User: The target is a FLYWCH-type domain-containing protein from Spodoptera, possibly a single domain of it.

Target sequence: MVNAKIITLINGKKRLLYQSHTYFVRYETKNETRWSCSHFPKCKASLYANNNQIVTKIIGEHCHGTKKLYVSATGHYVVY

The starting minibinder, 67 residues long: DFFEYMLAKPPRGMAVILQMMLDALNRRIKELEKSGSPELERVKRMRRMVRSMMNQAIKVIDDQENN

The predicted pose of the binder on its target:
């Protein structure tokens, strides 16, 4: 089972990595965060995850393929 | 092919290549510092140039994203 994971990009920004797609924070509440695809608004896929990064709802479908990752020696990510 | 994919997406593909180079240069610099090698300053200059190119690639990527 593959869970969501928060990663740090080489530019310092945070993203959620889930099923080979990345997401940025759209808004937060006390109990959940809504994440939108990094290609928003062109890609309208999004999801909700709780504070333990468990995905609770998936909205829409991606309009593009999955992403690939390079992880630097310091643990930072380049998504491509 | 990883390399072909990299070249087809210039700013992100360039960032991957440049980050790979930075990782290798940092590793080499650590080795040269331990050995006291006269090549240290030359390799540091190469790292500075690659880092400058990476900063430009990051700026292009940031300009393309809406967040």
């Amino acid at each position: 089972m593959v869970n969501a994971k928060i990663i740090t990009l080489i530019n310092g920004k945070k993203r959620l990595l889930y099923q080979s797609h990345t997401y940025f924070v759209r808004y937060e509440t006390k109990n959940e965060t809504r994440w939108s695809c990094s290609h928003f608004p062109k890609c309208k896929a999004s999801l909700y995850a709780n504070n333990n990064q468990i995905v609770t709802k998936i909205i829409g479908e991606h309009c593009h393929g999955t992403k690939k990752l390079y992880v630097s020696a310091t643990g930072h990510y380049v998504v491509y | 092919d990883f390399f072909e994919y990299m070249l087809a997406k210039p700013p992100r593909g360039m960032a991957v290549i440049l980050q790979m180079m930075l990782d290798a240069l940092n590793r080499r610099i650590k080795e040269l510092e331990k050995s006291g090698s006269p090549e240290l300053e030359r390799v540091k200059r190469m790292r500075r140039m690659v880092r400058s190119m990476m900063n430009q690639a990051i700026k292009v990527i940031d300009d393309q994203e809406n967040n």

What is the site like?

Model: On the target, strand residues Tyr70, Ser72, Val78 and Tyr80 and loop residue Ala73 meet binder helix 2. The target's Ile10, Asn11, Lys13, Arg15 and Phe24 meet helix 3 and the tail. All structures and binding effects discussed here are computed, not measured.

User: What does the first round, V16W/N67L, do?

Model: It ranks worse than the start, which remains the current lead. Binder Val16 sits against target Tyr70, Val78 and Tyr80, while binder Asn67 touches target Phe24 and makes a backbone hydrogen bond to Lys13. The variant has no reliable pose. Tryptophan may crowd the site, but neither mutation is isolated.

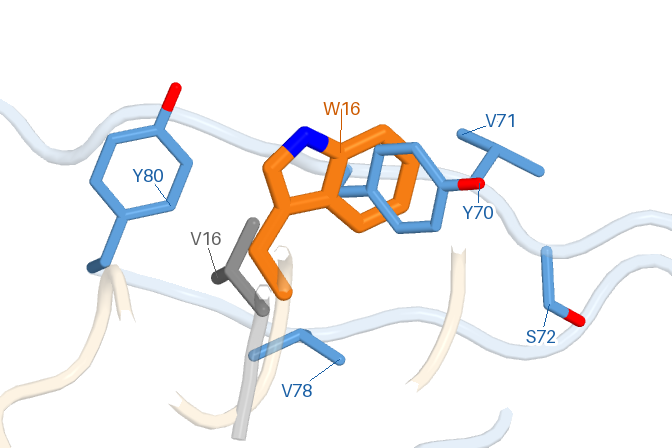
V16W laid onto the earlier pose, with the old side chain gray, the new one orange, and target residues including Tyr70, Val78 and Tyr80 blue. The close-ups each come from a single predicted structure, whose polar contacts are dashed; the discussion ignores those that don't recur across predictions.

User: And M6W/Q19F/M20K?

Model: Predicted affinity falls. In the current lead, Met6 has no steady contact, Gln19 touches target Tyr70 and Ser72, and Met20 leans on that same tyrosine. The variant cannot be placed confidently, leaving the cause open.

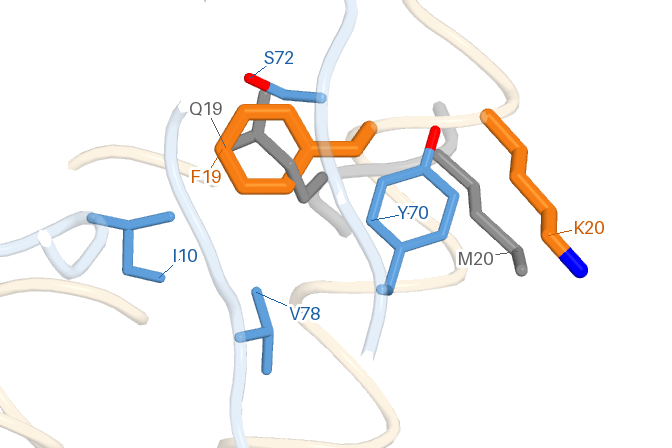
Q19F/M20K near target Tyr70 and Ser72.

User: How about R12N/V16A?

Model: It ranks far better and becomes the current lead. Binder Asn12 keeps arginine's contact with target Tyr80 and adds a hydrogen bond to the Val79 backbone. Binder Ala16 leaves target Tyr70 but retains Val78 and Tyr80. Target Lys13 switches its salt bridge from binder Asp62 to Glu65. Alanine, small and helix-favoring, may seat helix 2 more comfortably.

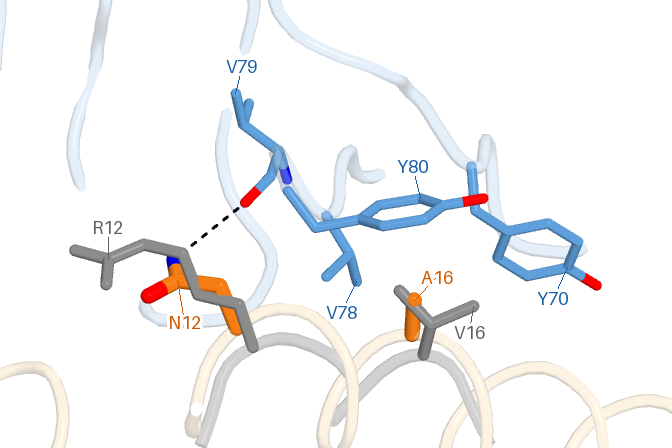
R12N/V16A with target Tyr70, Val78, Val79 and Tyr80.

User: What about N12E/G13A/Q19G?

Model: The predicted effect is negative. Binder Glu12 loses the bond to target Val79, while binder Ala13 rests on target Tyr80. Binder Gly19 trades side-chain packing for a backbone hydrogen bond to target Tyr70, and binder Asp23 loses its bond to target Ala73. Glycine may also loosen the helix.

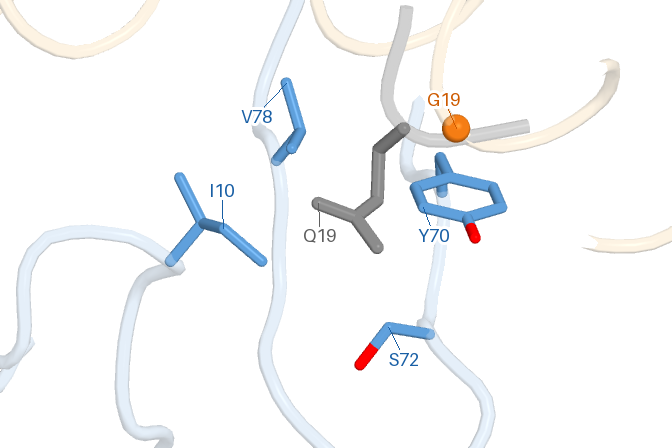
Q19G with target Ile10, Tyr70, Ser72 and Val78.

User: And A16V/Q56R/D62N?

Model: This is predicted to bind far worse. The current lead's Ala16 touches target Val78 and Tyr80, its Gln56 has no steady partner, and its Asp62 hydrogen-bonds to target Asn11. No dependable pose shows what replaces those contacts.

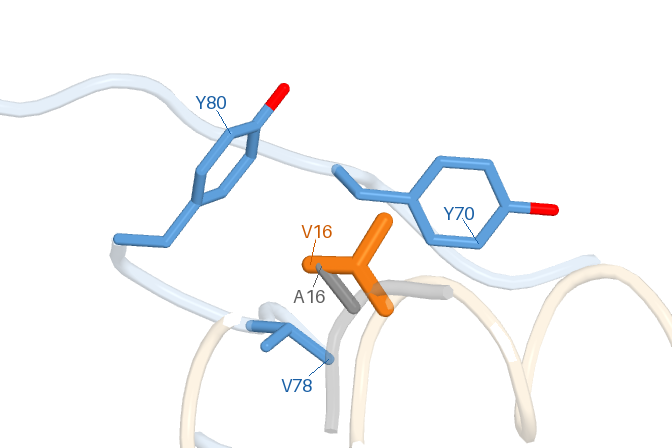
A16V with target Tyr70, Val78 and Tyr80.

User: What happens with G13V/Q19E?

Model: Predicted affinity falls sharply. Binder Gly13 only grazes target Tyr80, while binder Gln19 lies against target Ile10, Tyr70, Ser72 and Val78. Added bulk or a charge on that largely nonpolar surface could hurt, but the new pose is uncertain.

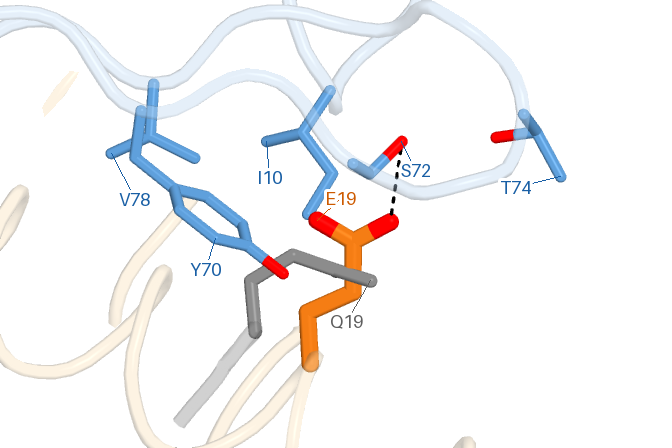
Q19E near target Ile10, Tyr70, Ser72 and Val78.

User: And N55S/Q56R/D62N?

Model: Predicted affinity rises, and all three helix 3 mutations carry forward. Positions 55 and 56 have no steady target contact before or after, and Asn62 hydrogen-bonds to target Asn11 as aspartate does. The contacts don't explain the gain, though it casts suspicion on A16V in the earlier combination with Q56R/D62N.

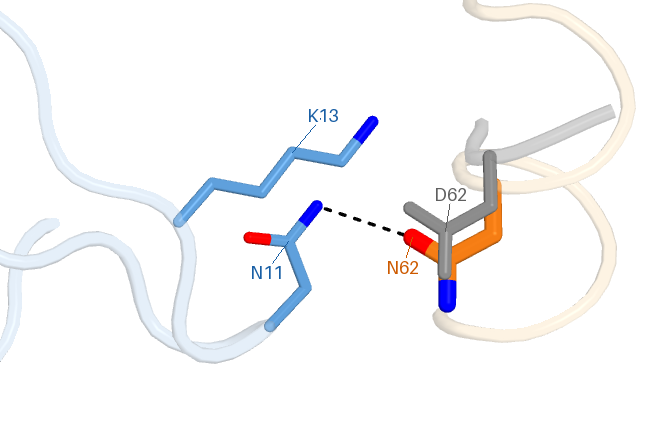
D62N with target Asn11 and Lys13.

User: What does N12Q do?

Model: It ranks about the same, so Asn12 stays. The longer amide still touches target Tyr80 but loses the Val79 backbone bond, suggesting that this bond is dispensable.

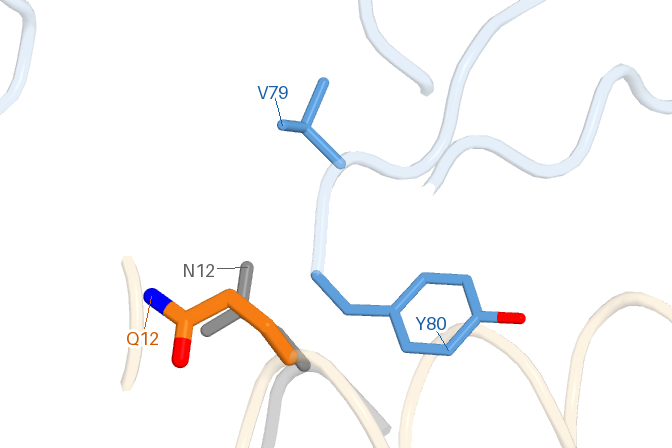
N12Q with target Val79 and Tyr80.

User: How about A15L/A16W?

Model: It ranks far worse. Binder Ala15 just brushes target Val78, and binder Ala16 nestles against target Val78 and Tyr80. Two large side chains may hold helix 2 off that strand, although no trustworthy pose confirms it.

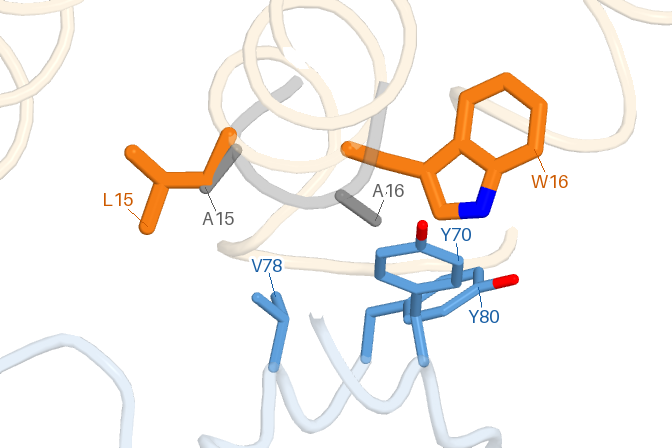
A15L/A16W laid onto the earlier pose, with target Tyr70, Val78 and Tyr80.

User: And P10N?

Model: The predicted effect is positive, making this the current lead. Neither residue at this binder loop position steadily touches the target, and binder Asn12 loses its bond to target Val79. Removing proline might relax the loop before helix 2; the contacts offer no explanation.

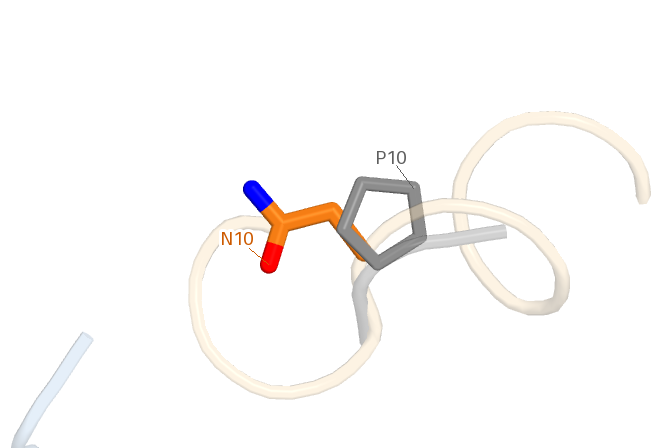
P10N, with no target residue close enough to draw.

User: What about A16V alone?

Model: It is predicted to bind worse. Valine adds target Tyr70 to alanine's contacts with Val78 and Tyr80, but binder Asp23 stops packing against that tyrosine. Valine branches next to the backbone, which may suit this helical position poorly despite the extra contact.

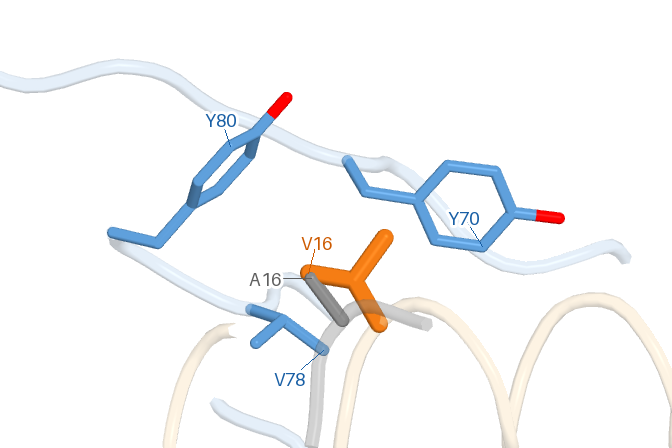
A16V with target Tyr70, Val78 and Tyr80.

User: And M20K?

Model: Predicted affinity is essentially unchanged, and Met20 stays. Lysine lies against target Tyr70 as methionine does, probably because its hydrocarbon stem offers the ring a similar surface.

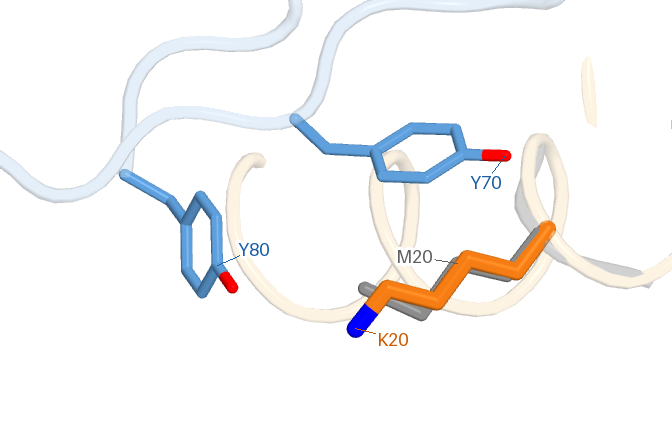
M20K with target Tyr70 and Tyr80.

User: What happens with N12F/N67Q?

Model: The predicted effect is strongly negative. Binder Phe12 keeps the contact with target Tyr80. In the tail, Gln67 loses Asn67's backbone hydrogen bonds to target Lys13 and Arg15 and its contact with Phe24. Releasing the tail is a plausible cost, but phenylalanine may contribute.

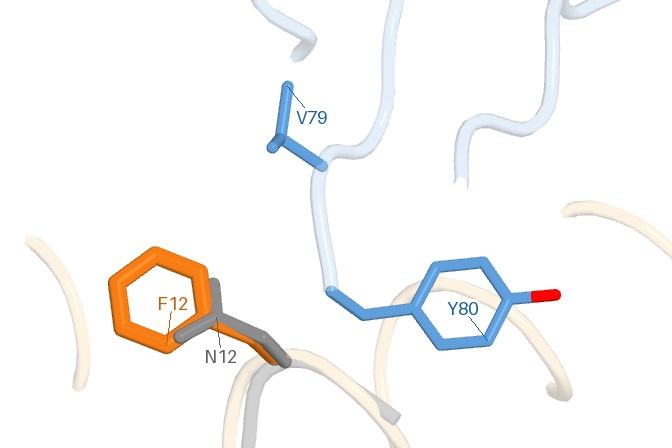
N12F with target Val79 and Tyr80.

User: And N12F/G13R/D23H?

Model: It ranks far worse. Binder Asn12 and Gly13 lie by target Tyr80, while binder Asp23 hydrogen-bonds to target Tyr70 and the Ala73 backbone. Histidine may be unable to reproduce the carboxylate's bonds, but with several mutations and an unresolved pose, that remains an inference.

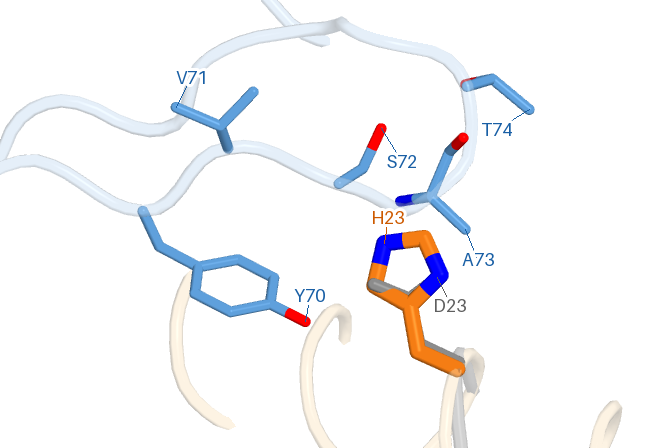
D23H laid onto the earlier pose, near target Tyr70, Ser72 and Ala73.

User: How about N12W/A16L?

Model: The predicted effect is about neutral, so neither is kept. Binder Trp12 leaves target Tyr80 for Leu9, Ile10, Asn11 and Val78, and binder Leu16 adds target Tyr70. Binder Asp23 and Ile58 lose packing against target Tyr70 and Ile10, respectively. Gains and losses may cancel, so size alone does not seem to govern position 16.

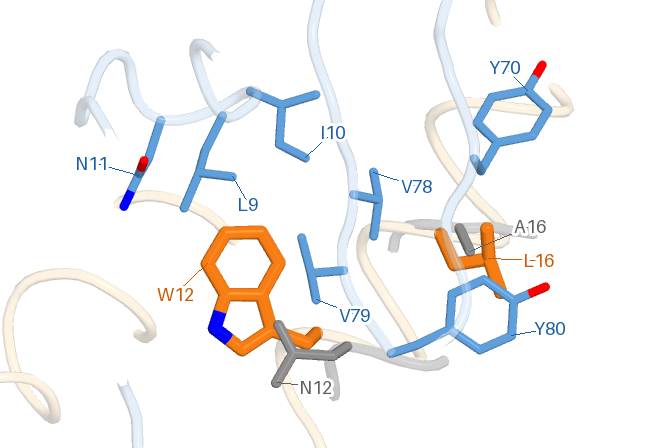
N12W/A16L near target Leu9, Ile10, Asn11, Tyr70, Val78 and Tyr80.

User: And M20L/N62P?

Model: Predicted affinity falls steeply. Binder Leu20 retains the contact with target Tyr70, but binder Pro62 loses the bond to target Asn11. The pose shifts, and binder Glu65 loses its links to target Asn11, Lys13 and Arg15, although binder Asp63 and Gln64 pick up target Lys13 and Phe24. Proline plausibly distorts the end of helix 3.

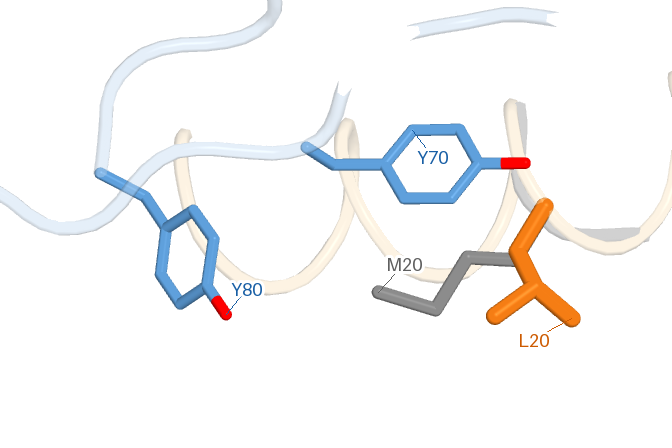
M20L with target Tyr70 and Tyr80.

User: What does Q19M do?

Model: It is predicted to bind about as well, and Gln19 stays. Methionine keeps target Tyr70 and Ser72 and adds Val78, suggesting that a long, flexible side chain matters more here than the amide.

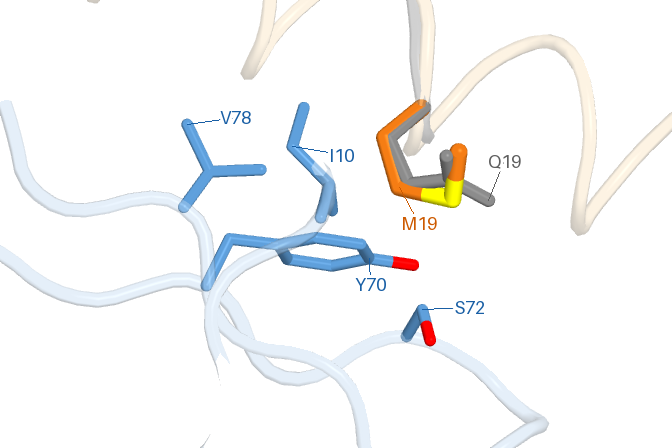
Q19M near target Tyr70, Ser72 and Val78.

User: And N12I?

Model: This is predicted to bind far worse. Isoleucine still touches target Tyr80, while binder Asp23 loses packing against target Tyr70 and binder Ile58 gains target Asn11. These modest changes hardly explain the drop; branching near the backbone may be awkward at position 12.

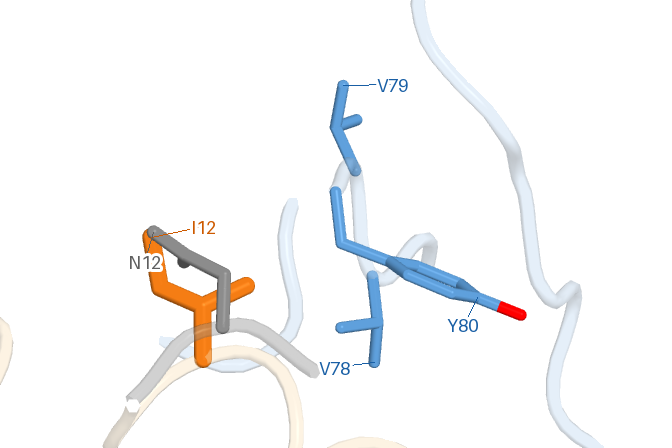
N12I with target Val78, Val79 and Tyr80.

User: What about A16V/M54F?

Model: It ranks far worse. Binder Ala16 rests on target Val78 and Tyr80, and binder Met54 on target Ile10, but the variant's placement is unclear. Valine is already unfavorable alone, and a rigid ring replacing flexible methionine may add to the cost.

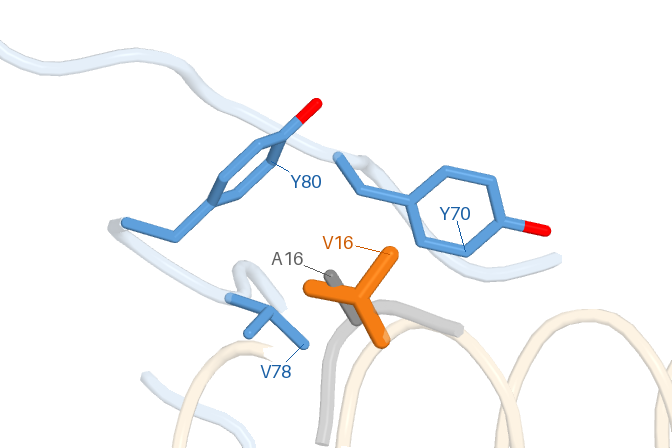
A16V with target Tyr70, Val78 and Tyr80.

User: Which design is best overall?

Model: The one carrying P10N/R12N/V16A/N55S/Q56R/D62N. It ranks far better than the start, and its interface is predicted with confidence.

Its sequence: DFFEYMLAKNPNGMAAILQMMLDALNRRIKELEKSGSPELERVKRMRRMVRSMMSRAIKVINDQENN

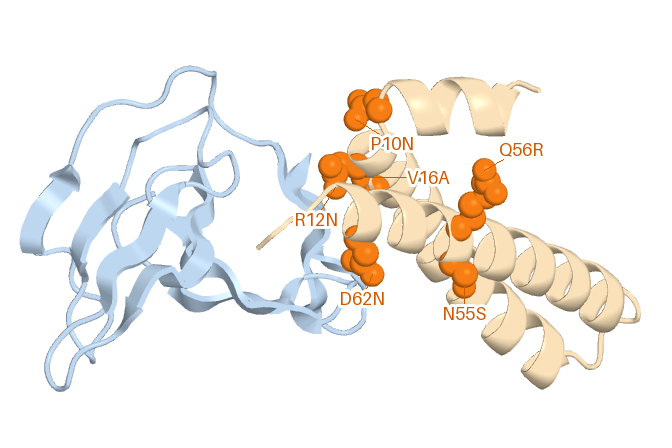
The final complex, with the target pale blue, the binder pale orange and side chains that differ from the start as orange spheres.

User: What does this target want from a binder?

Model: The predictions favor a helix fitted closely to target Tyr70, Val78 and Tyr80. On the binder, that means alanine at 16, asparagine or glutamine at 12, and long, flexible side chains at 19 and 20. Binder Asp23 supplies hydrogen bonds to target Tyr70 and Ala73, though it is never changed alone.

On the other patch, the favored design covers target Ile10 with nonpolar Met54 and Ile58 and bonds to target Asn11 through Asn62. Its acidic Glu65 and the backbone of Asn67 hold target Lys13 and Arg15. Away from the interface, asparagine is preferred over proline at binder position 10.

The predictions argue most clearly against valine at 16 and isoleucine at 12. Less certainly, because they appear only in combinations, the mutations to avoid include tryptophan at 16, glycine or glutamate at 19, proline at 62, and replacements of Gly13, Asp23 or Asn67.